# Editing a minibinder against bacterial cytidine deaminase

A glutamate stands out at this site on bacterial cytidine deaminase: it is the site's only charged helical residue, next to a patch of alanine and leucine. A 70-residue minibinder lays its first helix across that patch and the neighbouring strands and loops. All structures and binding outcomes here come from computation, and none is a measurement.

Target sequence: MSDSDIQTVSTEDAAQLLAAAESAANQAYAPYSKFRVGAAVLTEKGVFTGANIENASSNLGICAERVALSHARMHQVTKIIGIAVNCIDAPEVTDLQSGITMPCGGCRQWFVELAPEAWIITNGSQEVFRTQDLLPKPFVLKNSNDTP

Starting binder: NEKEIEKLRIVILQHRARQRYRRRVKNIIQDAKDNGESEAEAKRKIKKALRKYKREARALKRLDAKVEAQ

Predicted complex (target, then binder):
Amino acid sequence: MSDSDIQTVSTEDAAQLLAAAESAANQAYAPYSKFRVGAAVLTEKGVFTGANIENASSNLGICAERVALSHARMHQVTKIIGIAVNCIDAPEVTDLQSGITMPCGGCRQWFVELAPEAWIITNGSQEVFRTQDLLPKPFVLKNSNDTP
Amino acid sequence: NEKEIEKLRIVILQHRARQRYRRRVKNIIQDAKDNGESEAEAKRKIKKALRKYKREARALKRLDAKVEAQ
Repeated sequence: MSDSDIQTVSTEDAAQLLAAAESAANQAYAPYSKFRVGAAVLTEKGVFTGANIENASSNLGICAERVALSHARMHQVTKIIGIAVNCIDAPEVTDLQSGITMPCGGCRQWFVELAPEAWIITNGSQEVFRTQDLLPKPFVLKNSNDTP
Repeated sequence: NEKEIEKLRIVILQHRARQRYRRRVKNIIQDAKDNGESEAEAKRKIKKALRKYKREARALKRLDAKVEAQ
């Protein structure tokens, strides 16, 4: 099979990603909110994780998703297949703060840039998202090397 | 496709059920320490939590089988 174009998220991969994101959340630096979030990205080179890193100046913090994507980029990955986000400090995420587990707008723009075909799952929603579901009208620039 | 998406939804629900169970057990153990509760009472509460989790896990497994048969 021309198998390089069939890297879909299996149920086993999704379970692995959710568990990896859960484990990564334990490494978060979240002294201000006390909400630890982990993320895991599945790539052609394996799974890369991240956790949120807060800052006293809140605009300087970095979300778990962007840490995980940066981690993967440092390994020169070319395809992000799936992304899992897992908040471990919300007792019933679907009942209280279903939106709190969703990627923020900045992370959604990062997904468009780095993971345009990814499946996205969170422990706070029963829905399975695609990147275009989360940001249907993204800011884009054309890569000049792709034009004839 | 819709079938693959529904199976992924079930994985999410299964993960949530495990997280709830683990959190409940952690809280039972911490409450027992805080209140001087006996080991036997804590074990009874944990067994109850495990039975609830197993019922939930079994229901999700049945749902997964129904989706697979579609």

Each variant is compared with the parent sequence, the best design up to that point. Edits always refer to the binder and lie in its first helix unless noted.

## R23Y

Q: Is R23Y predicted to make the binder less effective?

A: No, more effective. Arg23 hydrogen-bonds to the target's Ala90 backbone and touches Pro91, whereas Tyr23 lies against Asp89 and Pro91. A flat ring may suit this loop better than a flexible chain. Binder Gln19 also gains a backbone hydrogen bond at target Cys87, and binder Arg24 a salt bridge to target Glu92. The edit is kept.

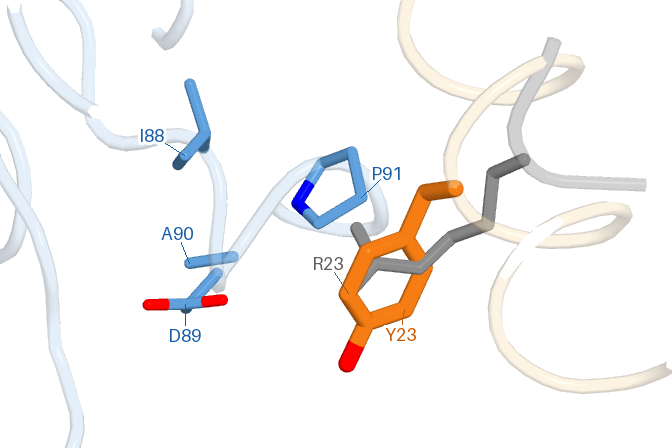
R23Y beside target Asp89, Ala90 and Pro91, with the old side chain gray, the new one orange and target residues blue. In every panel, a dashed line is a polar contact in that particular model; only those that persist from model to model count as bonds in the text.

## R20K + R22K + Y23R

Q: Should we expect R20K + R22K + Y23R to bind better or worse than the parent sequence?

A: Worse; predicted binding drops. Lys20 gives up arginine's hold on target Pro91 and only grazes Glu92. Lys22 preserves the salt bridge to target Glu22, while Arg23 replaces the ring with hydrogen bonds to the target's loop backbone. Salt bridges to target Asp95 and Glu92 disappear elsewhere. Undoing R23Y probably contributes, but the edits are not separated.

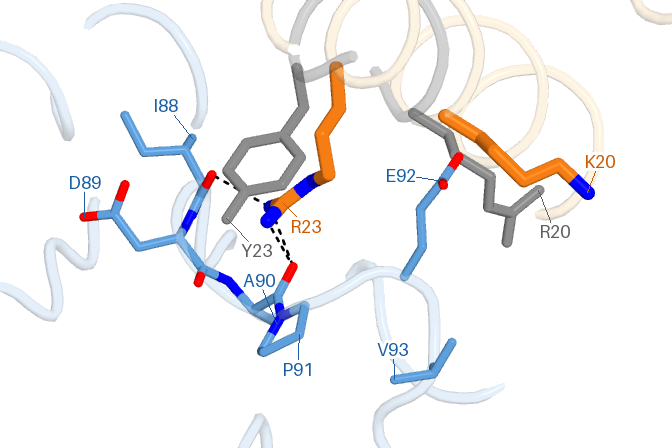
Y23R and R20K along the target loop from Ile88 to Val93.

## E4R + L8V + R16I

Q: What is the modelled net effect of E4R + L8V + R16I?

A: A net gain in predicted binding. Arg4 reaches the target's Gln7 backbone, where glutamate had no lasting contact. Val8 keeps target Val9 and Thr11, exchanging Val128 for Ser10. Ile16 trades arginine's hydrogen bonds and salt bridge to target Asp95 for contact with Leu96, a plausible hydrophobic match. Binder Arg9 also pairs with target Glu127. All three edits carry forward, sharing the credit.

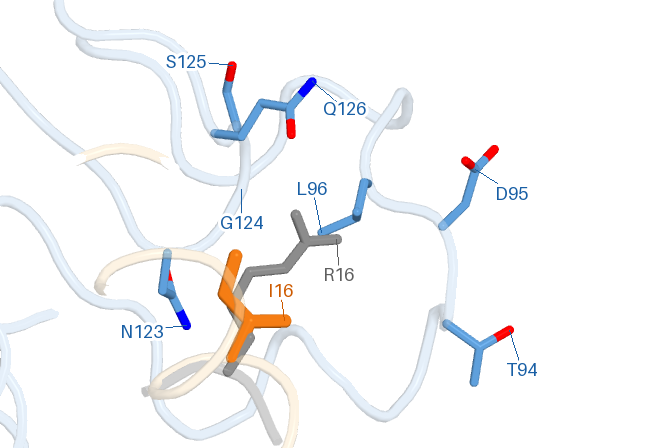
R16I near target Asp95, Leu96 and Asn123.

## K52R

Q: Is K52R bad news for predicted binding?

A: No, it is neutral. Position 52 sits in the second helix, where neither side chain steadily touches the target, and the charge is conserved. Lys52 stays.

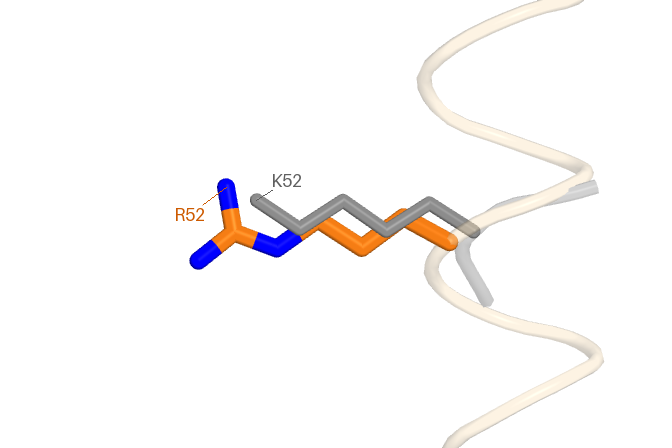
K52R, with no target residue near enough to draw.

## H15Y + R18D

Q: Does the model find the binder less effective with H15Y + R18D?

A: No, more effective. His15 touches target Leu18 and Ala19 and hydrogen-bonds to Glu22 and Asn86. Tyr15 lets go of Asn86 but keeps the rest, adding hydrogen bonds to the Leu18 and Ala19 backbone. Binder Tyr23 shifts from target Pro91 toward Ile88 and hydrogen-bonds to Glu22. Binder position 18 makes no lasting contact either way, so tyrosine is the likelier cause, though this is unproven. Both edits join the parent sequence.

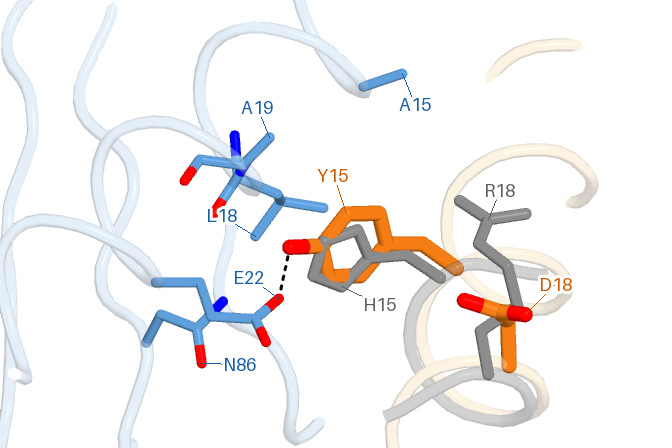
H15Y and R18D with target Leu18, Ala19, Glu22 and Asn86.

## R4H + R9Y

Q: As a candidate to order, is R4H + R9Y expected to bind better or worse?

A: Worse; modelled binding falls. His4 retains the hydrogen bond to the target's Val9 backbone but not the one to Gln7. Tyr9 rests along target Gln126 to Val128, without arginine's salt bridge to Glu127. Losing that charge pair may be the cost.

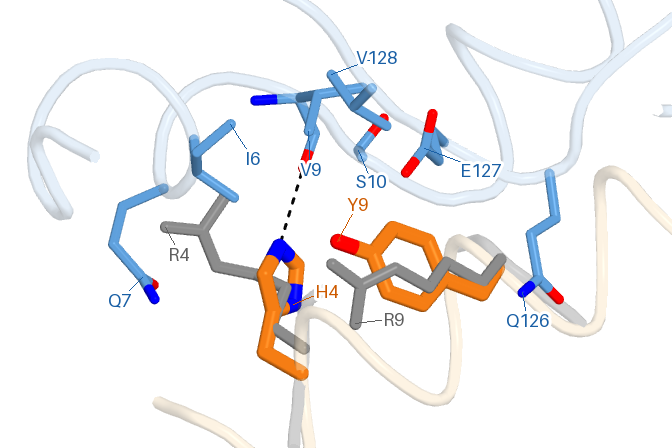
R4H and R9Y with target Gln7, Val9 and Gln126 to Val128.

## R24K

Q: What does R24K do to computed binding overall?

A: It has no net effect. Arg24 forms a salt bridge and a backbone hydrogen bond with target Glu92, while Lys24 holds no steady contact. This pairing at the edge of the interface appears dispensable. The parent sequence is unchanged.

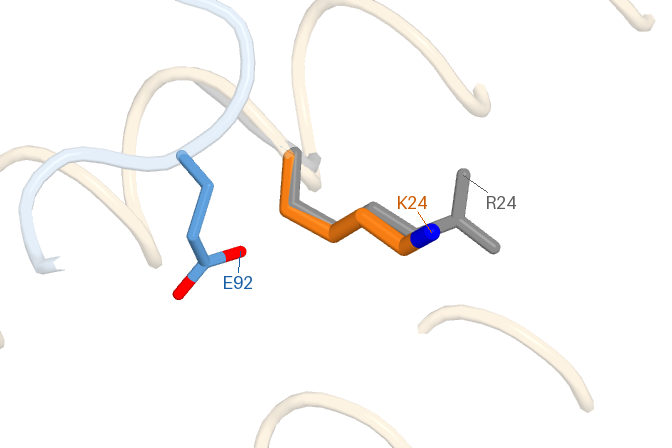
R24K and target Glu92.

## R22S

Q: Does R22S spell trouble in the prediction?

A: Yes, predicted binding suffers. Serine is short and uncharged, and the salt bridge to target Glu22 vanishes. Binder Tyr23 also loses target Glu22 and Ile88, and binder Arg24 its bridge to Glu92. Arg22 may therefore help seat this whole stretch of helix.

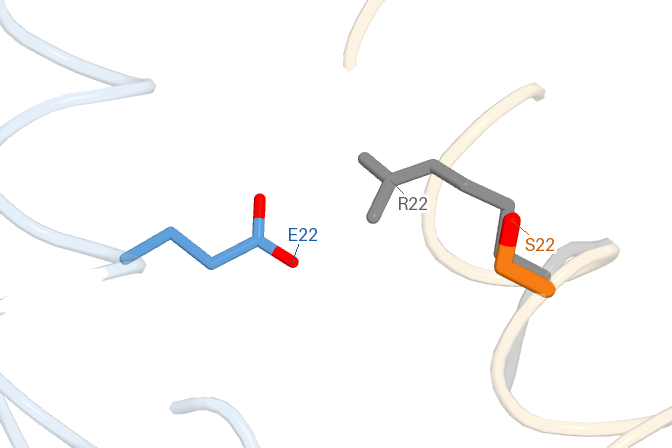
R22S opposite target Glu22.

## V8N + Y15L

Q: Is V8N + Y15L expected to leave the binder less effective?

A: Yes, far less. The model cannot place this variant reliably, so its contacts are unknown. Asparagine puts a polar group where valine meets target Val9 to Thr11, and leucine lacks tyrosine's hydrogen-bonding hydroxyl. Either could hurt.

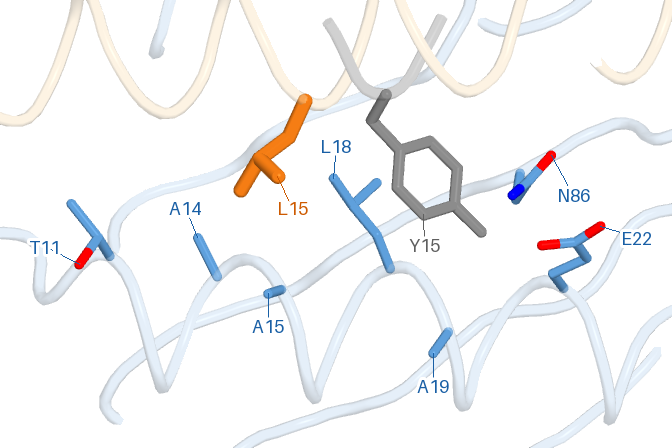
Y15L with target Ala15, Leu18, Ala19 and Glu22.

## V8L + R9H + I12D

Q: Would V8L + R9H + I12D be predicted to bind better or worse?

A: Much worse, with no trustworthy bound arrangement. Leu8 restores the starting residue, and His9 probably forfeits the salt bridge to target Glu127. The main suspect is Asp12, which brings a charge to where isoleucine nestles against target Leu18 and Ile121, but it is not tested alone.

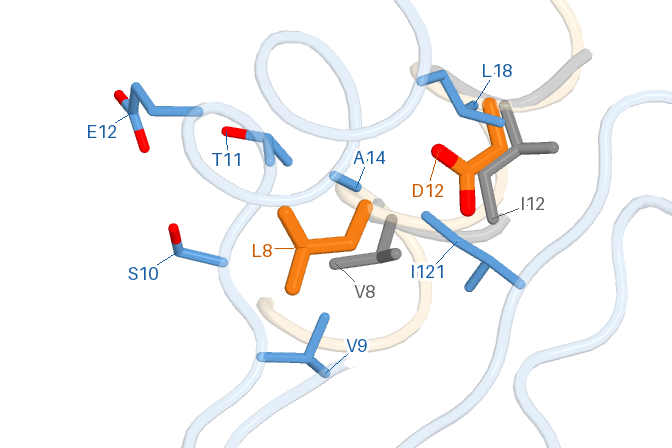
I12D and V8L, laid onto the earlier design's pose, near target Val9, Thr11, Leu18 and Ile121.

## R4E

Q: What is the net change in predicted binding with R4E?

A: Essentially none. Glu4 loses arginine's hydrogen bonds to the target's Gln7 and Val9 backbone, so these seem to add little. By inference, the earlier gain owes more to L8V or R16I, and the R4H + R9Y loss more to R9Y. Arg4 remains.

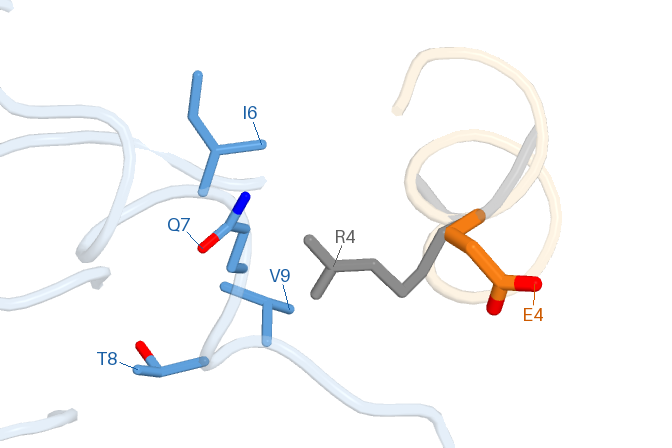
R4E beside target Ile6 to Val9.

## V11W + I12V + Y23K

Q: Is V11W + I12V + Y23K bad news for modelled binding?

A: Yes, very bad, and the model settles on no dependable placement. Tryptophan may crowd target Thr11, valine may underfill the space beside Leu18 and Ile121, and lysine removes the ring that meets Glu22 and Ile88. Their shares cannot be told apart.

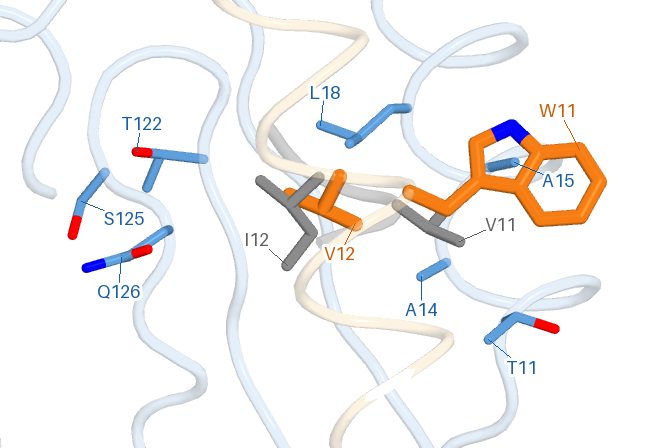
I12V and V11W, laid onto the earlier design's pose, near target Thr11, Ala14, Ala15 and Leu18.

## L13Y + R20K

Q: Does L13Y + R20K make the binder less effective in the model?

A: Yes, less effective. Tyr13 touches target Gln126 just as leucine does, while Lys20 leaves arginine's spot at target Leu96 for Pro91. Binder Lys26 also comes close to target Arg36, a possible repulsion. Both variants containing R20K lose ground, though neither isolates it.

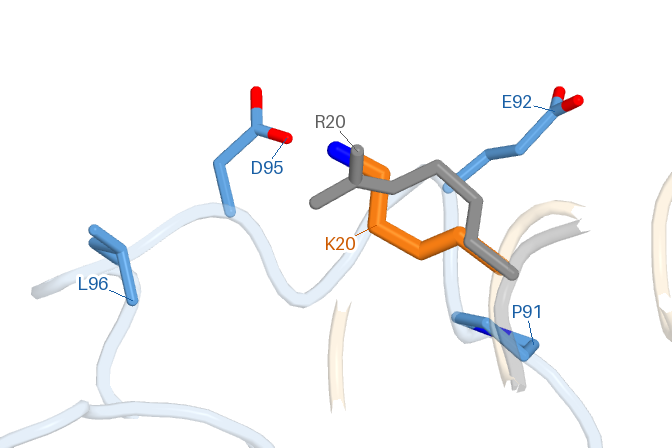
R20K among target Pro91, Glu92, Asp95 and Leu96.

## Y15L

Q: If we order Y15L, should we expect better or worse binding?

A: Far worse; predicted binding drops sharply. Leu15 touches target Ala15 and Leu18 but loses Ala19 and all of tyrosine's hydrogen bonds. Binder Tyr23 loses its bond to target Glu22 too. Hydrophobic contact alone seems insufficient here, and this edit could by itself explain the V8N + Y15L result.

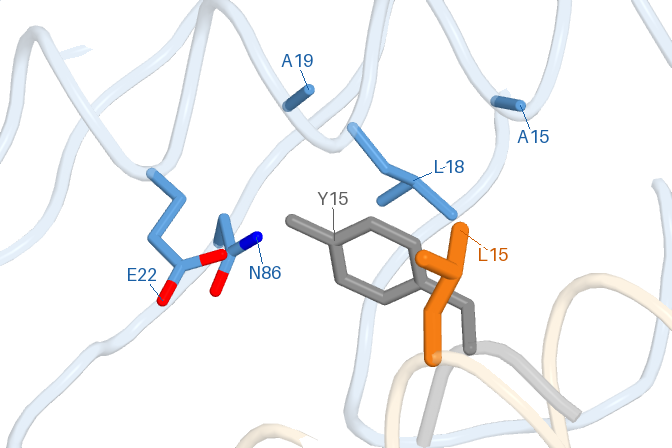
Y15L facing target Ala15, Leu18, Ala19 and Glu22.

## R22H

Q: On balance, how does R22H alter computed binding?

A: It gives a net loss. Histidine, shorter and mostly neutral, does not sustain the salt bridge to target Glu22. New hydrogen bonds from binder Gln19 to target Glu22 and binder Asn27 to target Glu92 do not compensate. Together with R22S, this suggests a need for a long, positive side chain.

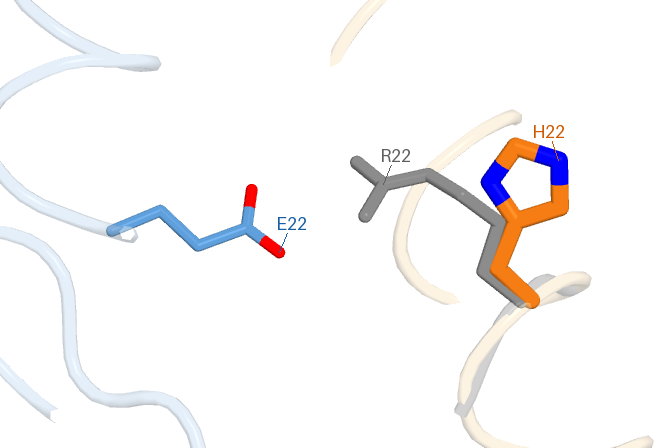
R22H across from target Glu22.

## K7Y + Y15T + Q19L

Q: Is K7Y + Y15T + Q19L unwelcome news for predicted binding?

A: Yes, it suffers greatly, and no convincing complex emerges. In the parent sequence, Lys7 only brushes target Thr11. The likelier culprits are Thr15, much shorter than tyrosine, and Leu19, which cannot make glutamine's hydrogen bonds to target Asn86 and Asn123.

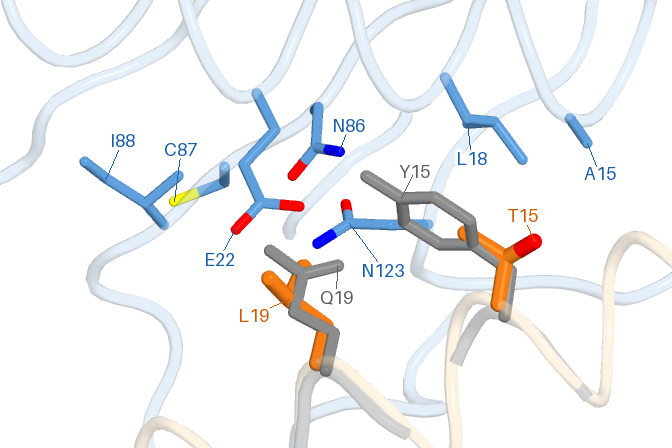
Y15T and Q19L, laid onto the earlier design's pose, near target Leu18, Glu22, Asn86 and Asn123.

## I5L

Q: Is I5L predicted to reduce the binder's effectiveness?

A: No; it is about equally effective. Leu5 keeps isoleucine's contact with target Ile6 and adds Val128. Either hydrophobic shape seems to serve, and Ile5 stays.

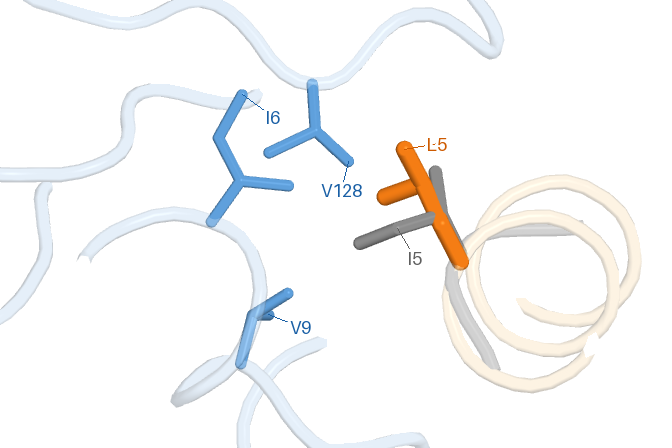
I5L near target Ile6, Val9 and Val128.

## R4T + Y15A

Q: Is R4T + Y15A expected to bind better or worse than the parent sequence?

A: Much worse. Thr4 merely skims target Val9, and Ala15 scarcely reaches target Leu18, with the hydrogen bonds at both positions gone. Since position 4 tolerates glutamate, removing the tyrosine probably accounts for most of the predicted loss.

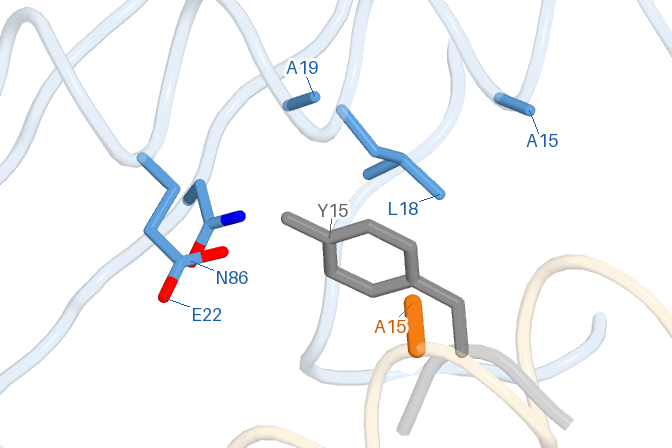
Y15A with target Leu18, Ala19, Glu22 and Asn86.

## Y15D

Q: What net effect does the model give for Y15D?

A: A large loss in predicted binding. Asp15 abandons tyrosine's contacts and sets a negative charge near target Glu22. Binder Arg9, Ile12 and Tyr23 lose links to target Glu127, Leu18 and Glu22, respectively. Repulsion probably compounds the missing ring, whose loss is costly even with neutral leucine.

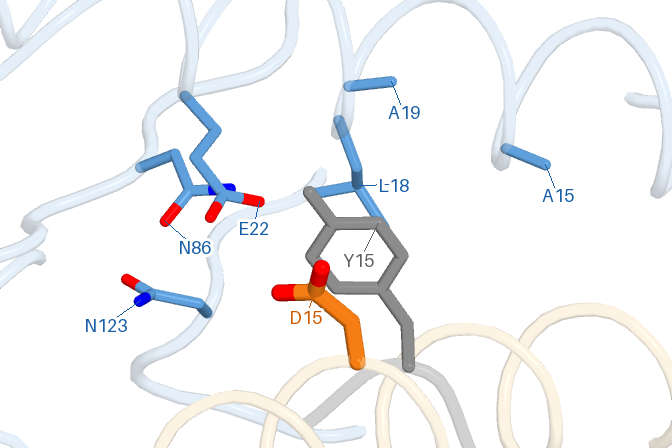
Y15D near target Leu18, Ala19 and Glu22.

## The resulting design

The best design carries E4R + L8V + H15Y + R16I + R18D + R23Y. It is predicted to bind far better than the starting binder, with a confidently modelled interface.

Final sequence: NEKRIEKVRIVILQYIADQRYRYRVKNIIQDAKDNGESEAEAKRKIKKALRKYKREARALKRLDAKVEAQ

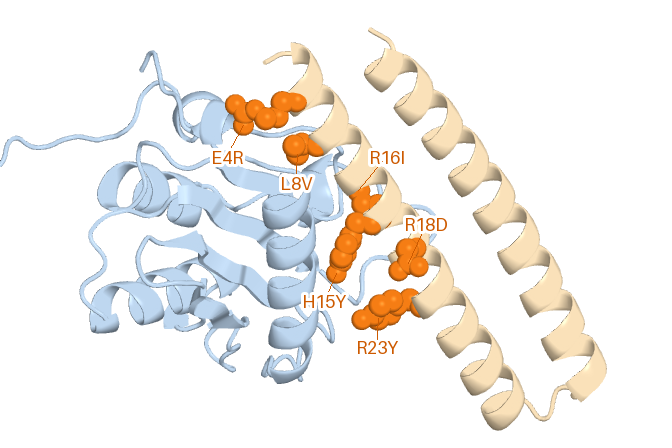
The final complex, with the target pale blue, the binder pale orange and side chains that differ from the start shown as orange spheres.

## What this target wants

The predictions favor a helix that gathers partners around target Glu22. At binder position 15, they favor a ring that covers target Leu18 and Ala19 and can donate a hydrogen bond: tyrosine appears in the best design and histidine is workable. They also favor arginine at position 22 for the salt bridge and tyrosine at 23, against target Glu22 and Ile88.

Evidence from combined edits is less certain. It supports hydrophobic side chains at binder positions 8, 12 and 16, facing target Val9, Leu18 with Ile121, and Leu96, respectively. It also supports keeping binder Gln19 for target Asn86 and Asn123, Arg9 for target Glu127, and Arg20 beside target Leu96. Binder positions 4, 5, 24 and 52 each tolerate a substitution tested alone.

The predictions argue against small, aliphatic or acidic residues at binder position 15 and short, uncharged ones at 22. More tentatively, they argue against a charge at 12 or extra bulk at 11.